Interviewer: What is the target?

Designer: A TonB C-terminal domain-containing protein from Brevundimonas, possibly just one domain of it. The binder is a nanobody. All structures and binding outcomes here are computed predictions, with nothing measured in an assay.

Interviewer: Numbering runs sequentially along each chain, with no antibody scheme.

The target is: MAALGAQVTPNWNLNCDMPGMDDLVIRVTVRLSADGQIIGTPRLQDTRNDPTWRAASEAMLRALRATSPFTVPDGFQAQEVPFRFETKRQCGNR

The starting binder is: DVQLVESGGGLVQPGGSLRLSCAASGDTSGLGGMGWYRQAPGKQRELVATITINGRTNYADSVKGRFTISRDNAKNTVYLQMNSLRPEDTAVYYCNATAWDSSYYVYAYWGQGTLVTVSS

Here is the predicted structure of the unmutated complex.
């Protein structure tokens, strides 16, 4: 089974030329149903107001929409899933 | 608001086929993933199949190889082609969809259900 976060990152489109875009961590908590559907509103943590952070976090919310419903393992229980996404990895790291 | 209307249920003999449809109408601008669930008498509602806005599908093990989910994004409609039906497929089938508003609040919508009976 692939990690849940790995289902999201193919849909996370960043402008890696923005200042500081290679040095952000986006933390978002998502409540998933037993069947992998997003319930309620994804909750961004440690929010900032600078344009680069807002661009990365809005792209993450769009990625979550494109990913839902997630593929979840057998016996998955409805739960909150804290995700941590690094822009460094997304912007072409090895 | 999104309204979901299912059709295509009915009585069929084992080994038969049915095609379910579910059309979404209303404010469909934020429509996301869609899917089918079913509930047999005395059992919990269970996932049958899902499809994302990009076409990625997922199926319950009990229906893999027999059921096919597809969607027509231009018509906001999801389909379930059910082949090789068995008595244990007898259930009310529910269409499900999520829709996202401009603030990324997620709303879940359910149809009223369509009965599929597989019986000799």
């Amino acid at each position: 089974m692939a990690a849940l976060g790995a289902q999201v990152t193919p849909n996370w489109n960043l402008n890696c030329d923005m200042p500081g875009m290679d040095d952000l961590v986006i933390r978002v908590t998502v409540r998933l149903s037993a069947d992998g559907q997003i319930i309620g509103t994804p909750r961004l943590q440690d929010t900032r107001n600078d344009p680069t952070w807002r661009a990365a976090s809005e792209a993450m919310l769009r990625a979550l929409r494109a990913t839902s419903p997630f593929t979840v393992p057998d016996g998955f229980q409805a739960q909150e899933v804290p995700f941590r996404f690094e822009t460094k990895r997304q912007c072409g790291n090895r | 608001d999104v309204q979901l209307v299912e059709s295509g249920g009915g009585l069929v003999q084992p080994g038969g086929s049915l095609r379910l449809s579910c059309a979404a109408s209303g404010d469909t601008s934020g429509l996301g993933g869609m899917g089918w669930y079913r509930q047999a008498p005395g059992k919990q509602r269970e996932l049958v199949a899902t499809i994302t806005i990009n076409g990625r599908t997922n199926y319950a093990d009990s229906v893999k190889g027999r059921f096919t989910i597809s969607r027509d994004n231009a018509k906001n409609t999801v389909y379930l082609q059910m082949n090789s039906l068995r008595p244990e497929d007898t259930a009310v089938y529910y269409c499900n969809a999520t829709a996202w508003d401009s603030s990324y609040y997620v709303y879940a919508y359910w149809g009223q259900g369509t009965l599929v009976t597989v019986s000799s």

Where is the site?

Designer: It spans the target's helical residues Q7, N11 and E58 through T67, and loops around D35 through P42 and S68 through D74.

Interviewer: The binder's R56, in CDR2, hydrogen-bonds to target T71 and the backbone of T67 and P69. Is R56->E predicted to hurt or help binding?

Designer: It hurts, and no reliable pose emerges. Glutamate is shorter and cannot donate hydrogen bonds to backbone carbonyls, which may explain the loss.

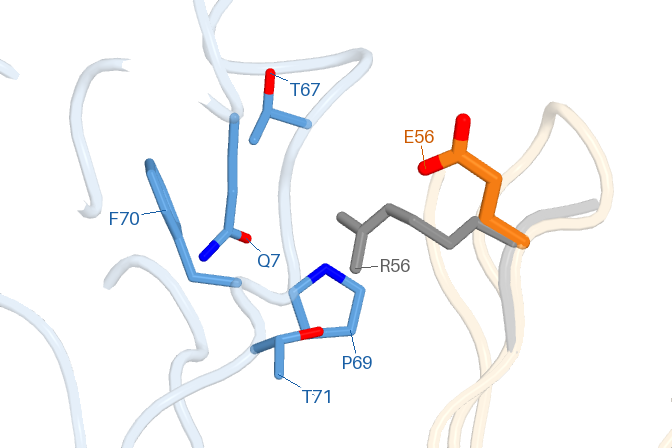
R56->E laid onto the earlier pose near target T67, P69 and T71, with the old side chain gray, the new one orange and target residues blue. Here and below, any dashes link polar atoms that lie close in one sampled model; some don't hold up in repeat predictions, and the text doesn't count them.

Interviewer: In the binder's CDR3, T98 grazes target Q37, and V106 makes a backbone-to-backbone hydrogen bond with G40. Suppose R56->L + T98->N + V106->Y were present. Would predicted binding be poorer?

Designer: Yes, poorer, with an uncertain pose. Leucine cannot make arginine's side-chain hydrogen bonds, but any of these changes could contribute.

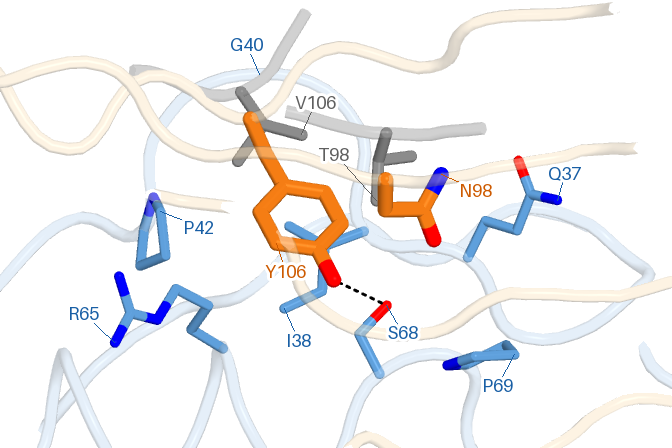
V106->Y and T98->N near target Q37, I38 and G40.

Interviewer: The binder's Y104, in CDR3, rests against target L61 and R62. Would R56->T + Y104->K be expected to bind better or worse than the template?

Designer: Worse, with no dependable placement. Threonine lacks arginine's reach, and lysine puts positive charge near R62. Either might be responsible.

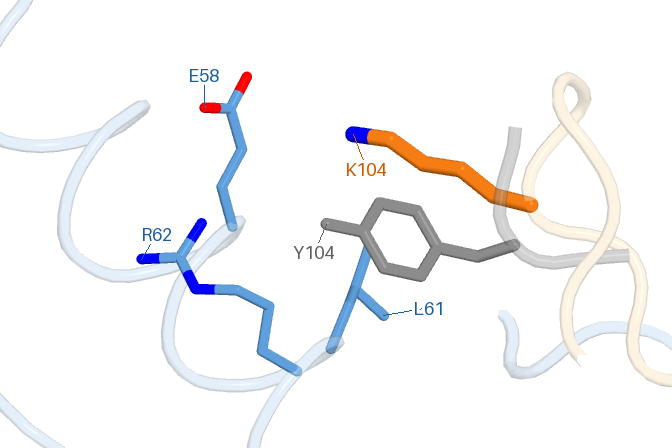
Y104->K beside target E58, L61 and R62.

Interviewer: Binder G33, in CDR1, brushes target S68 and P69, while N58 in CDR2 brushes T71 and Y105 in CDR3 brushes T41. How does G33->N + N58->G + Y105->R rank in predicted binding?

Designer: Below the template, and its pose is unresolved. Adding a side chain at 33 could crowd the target, though that change isn't isolated.

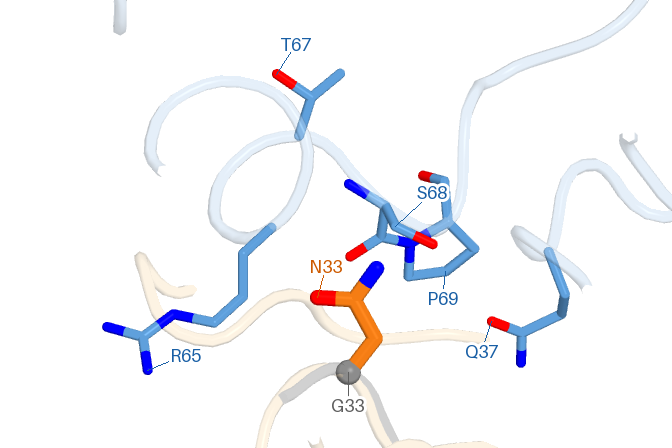
G33->N laid onto the earlier pose near target Q37, S68 and P69.

Interviewer: Back to the binder's Y104, against target L61 and R62. Does Y104->F hurt or help predicted binding?

Designer: Neither, so the template keeps tyrosine. Phenylalanine meets the same residues, suggesting that the ring does the work and the hydroxyl adds little.

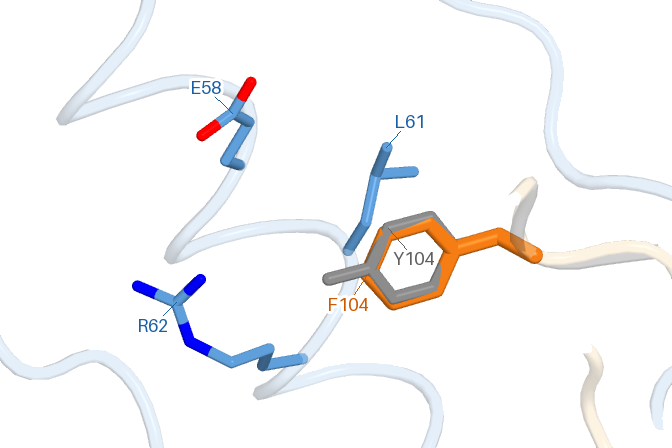
Y104->F beside target E58, L61 and R62.

Interviewer: Suppose N58->L replaced the binder asparagine that skims target T71. Would the modelled binder be poorer?

Designer: Yes, and its position becomes doubtful. So faint a contact hardly explains that, although leucine may suit the polar surroundings less well.

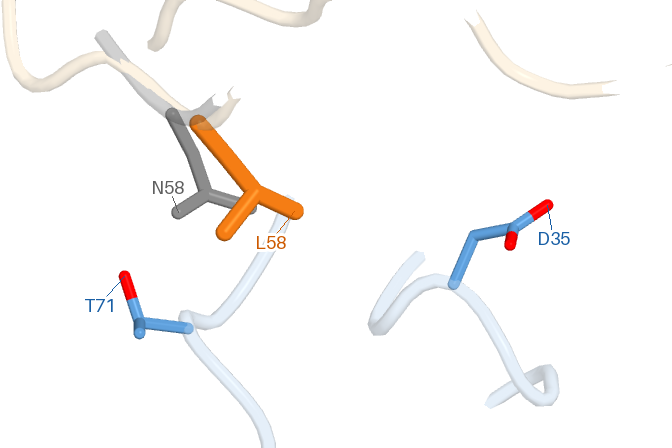
N58->L near target D35 and T71.

Interviewer: In CDR2, binder I53 leans on target A66, and N54 lightly meets N11 and A66. Is I53->L + N54->V predicted to bind better or worse?

Designer: Far better, and it becomes the template. L53 lies against R65, while V54 keeps the same light contacts. Binder R56 loses its hydrogen bond to P69's backbone, and in this template rests against Q7. Perhaps the nonpolar pair fits the helix end better, but the contacts don't explain so large a gain or say which change deserves credit.

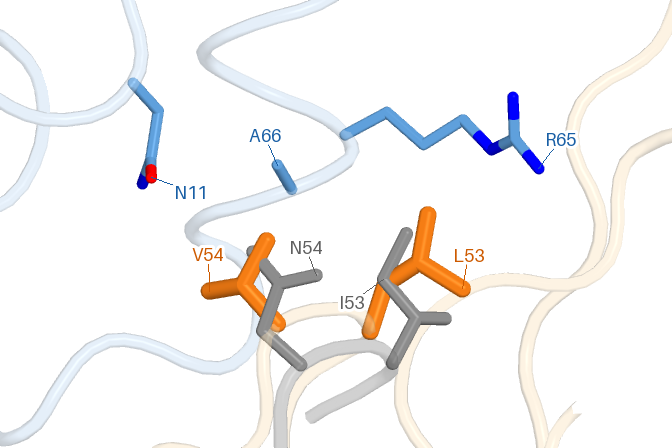
I53->L and N54->V near target N11, R65 and A66.

Interviewer: The binder's W100, in CDR3, nestles among target I38, P42, L64 and R65. Where would the predictions rank W100->S?

Designer: Far below the template, with no trustworthy pose. Tryptophan probably anchors the binder by covering this largely hydrophobic patch between loop and helix, which serine is too small and polar to do.

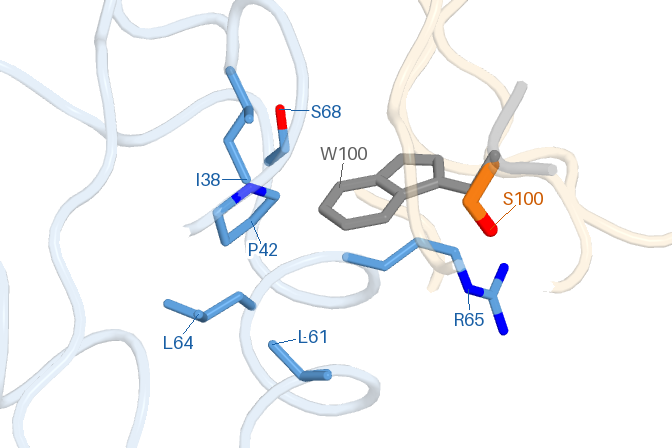
W100->S among target I38, P42, L64 and R65.

Interviewer: Binder L31, in CDR1, hydrogen-bonds through its backbone to target R65, and R56 lies against Q7. Is L31->Q + R56->V expected to hurt or help?

Designer: It hurts greatly, leaving the placement uncertain. Glutamine could in principle keep a backbone bond, whereas valine lacks arginine's length. That makes position 56 a suspect without clearing 31.

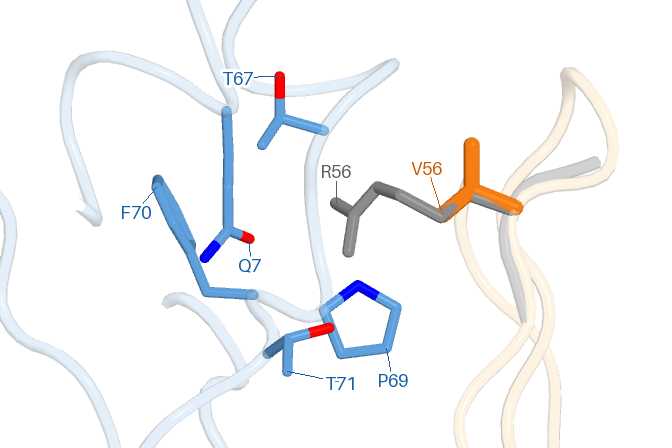
R56->V laid onto the earlier pose near target Q7, T67, P69 and T71.

Interviewer: Binder T98 still grazes target Q37, and Y104 now rests on L61. With T98->D + Y104->I, would predicted binding be poorer?

Designer: Yes, much poorer, without a convincing pose. Losing the flat ring or introducing an acid at the interface could each be costly.

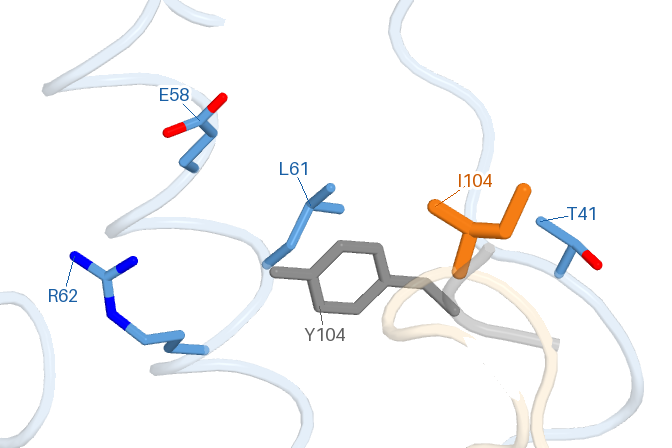
Y104->I near target E58, L61 and R62.

Interviewer: Take R56->L alone, replacing the binder arginine against target Q7. Better or worse in the prediction?

Designer: Far worse. Leucine holds no lasting contact with the target. Together with the glutamate, threonine and valine mutants, this suggests the position needs arginine's reach and polar tip.

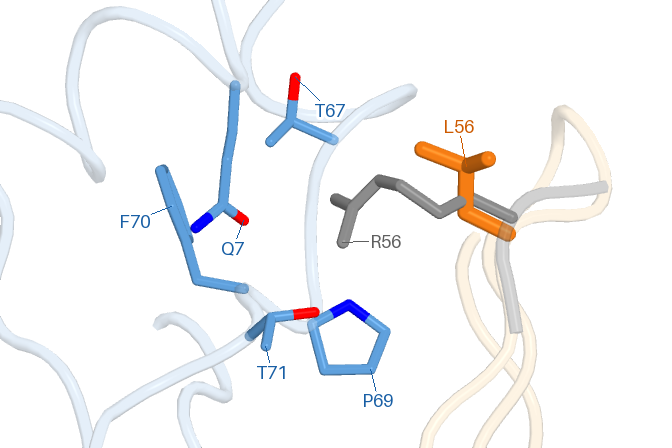
R56->L near target Q7, T67, P69 and T71.

Interviewer: Binder Y105 now lies against target G40, with T98 just reaching Q37. How should T98->L + Y105->H rank for expected binding?

Designer: Below the template. Yet L98 presses against Q37 and H105 hydrogen-bonds to T41. Elsewhere, binder Y37 gains a hydrogen bond to Q37, L47 meets D35, and R56 regains its bond to P69's backbone. The contacts don't explain the decline, so more of them need not mean a better design.

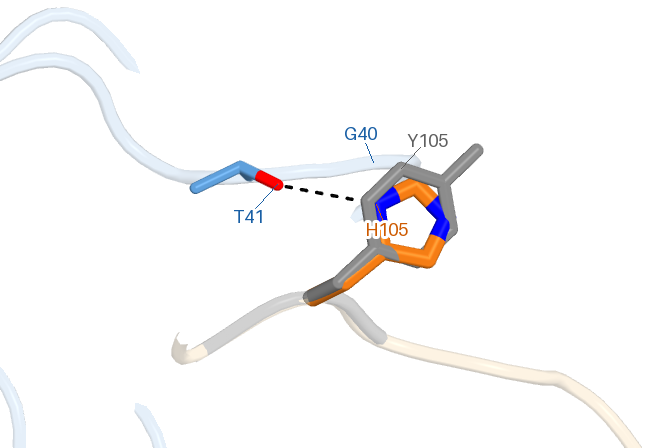
Y105->H beside target G40 and T41.

Interviewer: Binder G30, in CDR1, skims target R65, I51 in CDR2 skims P69, and R56 meets Q7. Does G30->P + I51->L + R56->L hurt or help computed binding?

Designer: It hurts badly, and the pose is unreliable. R56->L alone is already very costly, so this says little about the other changes.

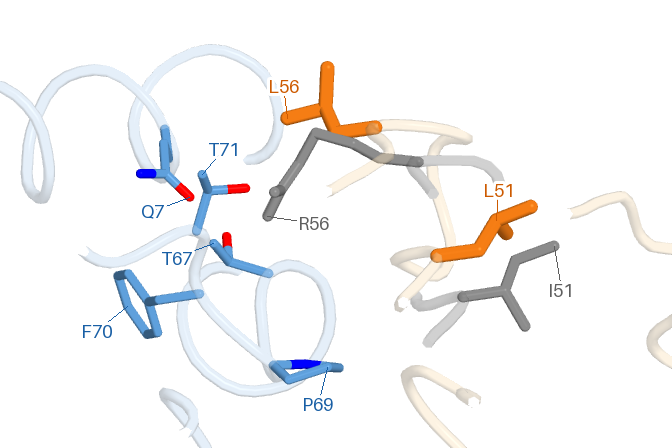
R56->L and I51->L near target Q7, P69 and T71.

Interviewer: Binder G33 brushes target S68 and P69, and T50 in CDR2 sits against P69. Suppose G33->K + T50->P were present. Would you expect a poorer binder?

Designer: Yes, a far poorer one, with no clear docking position. Lysine may not fit where glycine does, and proline may distort the strand at 50. Their effects can't be separated.

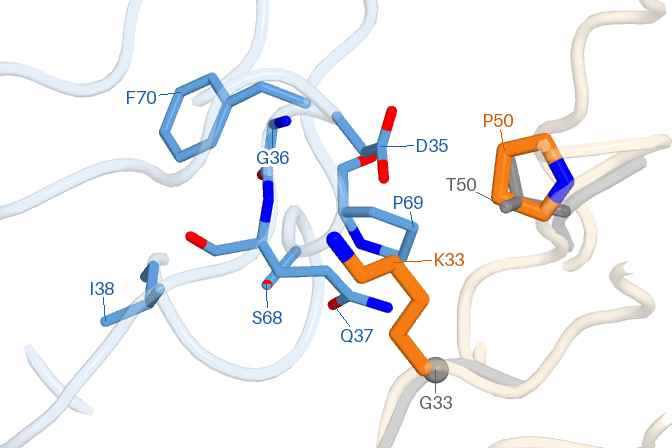
G33->K and T50->P laid onto the earlier pose near target Q37, S68 and P69.

Interviewer: Binder I51 only just reaches target P69, as V54 does N11 and A66. Is I51->V + V54->K modelled to bind better or worse?

Designer: Worse. V51 keeps its faint contact and K54 settles against A66, so the contacts offer no clear cause. Charge may be unwelcome at 54, or the smaller valine may support CDR2 less well.

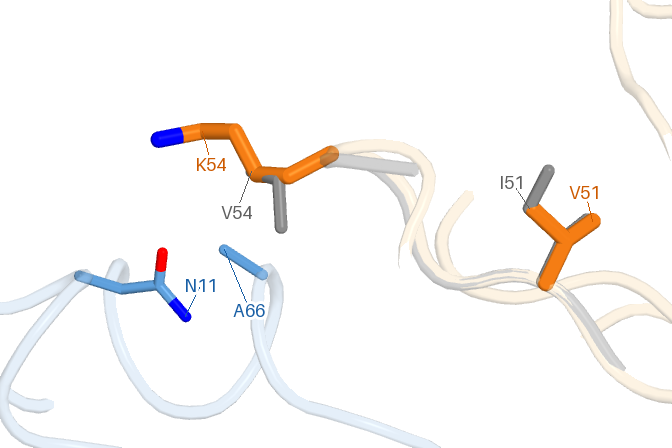
V54->K and I51->V, with target N11 and A66.

Interviewer: The binder's Y105 lies on target G40. Where does Y105->K rank in predicted binding?

Designer: Above the template, and it is carried forward. Lysine only brushes G40 and T41, so no new bond accounts for the gain. The ring seems dispensable here. I wouldn't infer a general taste for positive charge, since arginine and histidine appear only alongside other changes, in mutants that rank lower.

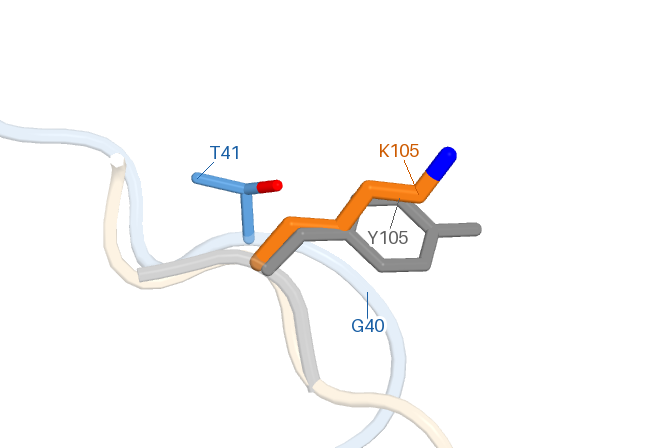
Y105->K beside target G40 and T41.

Interviewer: Binder T52, in CDR2, skims target A66 through P69. T98 grazes Q37, and A99 in CDR3 has no stable target contact. Is T52->N + T98->S + A99->I predicted to hurt or help?

Designer: It helps, and all three changes enter the template. N52 fits against A66 and T67 and hydrogen-bonds to their backbone. S98 hydrogen-bonds to Q37, while I99 still has no lasting contact. Binder L47 also meets D35, L53 meets A66, and N58 hydrogen-bonds to T71. Asparagine's amide suits the exposed backbone at a helix end, so the new bonds plausibly contribute, though no change is isolated.

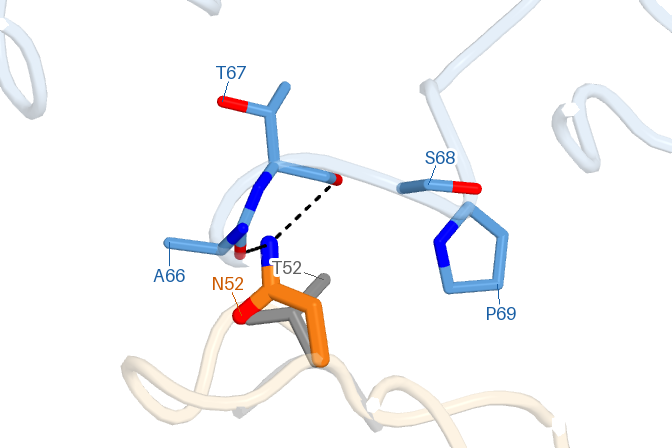
T52->N beside target A66, T67, S68 and P69.

Interviewer: Binder G32, in CDR1, lightly touches target R65. With G32->L, would predicted binding be poorer?

Designer: Yes, far poorer, and the pose is in doubt. There may be no room for leucine, or the loop may need a backbone shape that glycine allows.

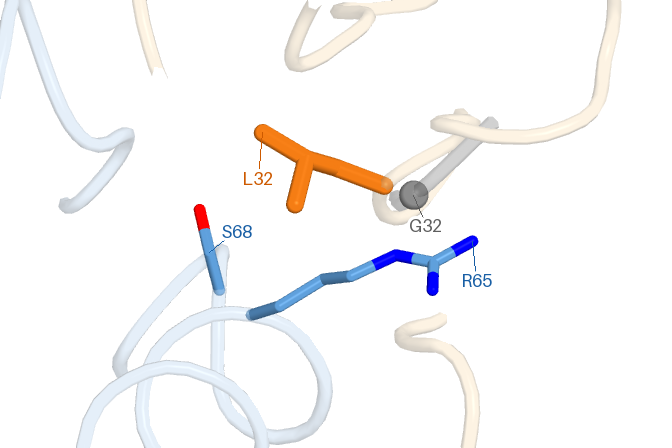
G32->L near target R65 and S68.

Interviewer: Which design is best overall?

Designer: The one carrying T52->N + I53->L + N54->V + T98->S + A99->I + Y105->K. It is predicted to bind far better than the start, with a confidently modelled interface.

Its sequence is: DVQLVESGGGLVQPGGSLRLSCAASGDTSGLGGMGWYRQAPGKQRELVATINLVGRTNYADSVKGRFTISRDNAKNTVYLQMNSLRPEDTAVYYCNASIWDSSYKVYAYWGQGTLVTVSS

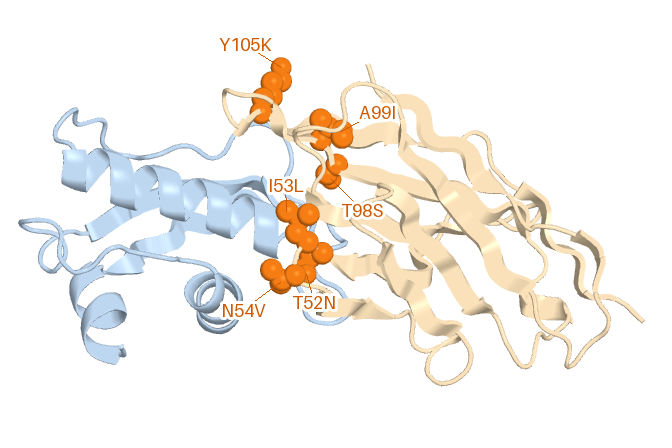
The whole final complex, with the target pale blue, the binder pale orange and side chains that differ from the start as orange spheres.

Interviewer: What does this target want from a binder?

Designer: The predictions favor tryptophan at binder position 100, covering target I38, P42, L64 and R65, and an aromatic ring at 104 against L61. In CDR2 they favor arginine at 56 near Q7, and the nonpolar pair L53 and V54 by R65, A66 and N11.

Around these, they favor polar partners: binder N52 for the backbone of A66 and T67, N58 for T71, N96 and S98 for Q37, and framework Y37 for D35. Binder L31 and V106 add backbone bonds to R65 and G40, and T50 rests on P69. Lysine is preferred to tyrosine at 105. Binder D61 remains near the like-charged target D74, with unknown effect.

The clearest things to avoid are shrinking W100, replacing R56 with a shorter nonpolar or acidic residue, and putting leucine at 32 or 58. Enlarging G33 or removing the ring at 104 also looks unfavorable, though that evidence comes only from combined changes.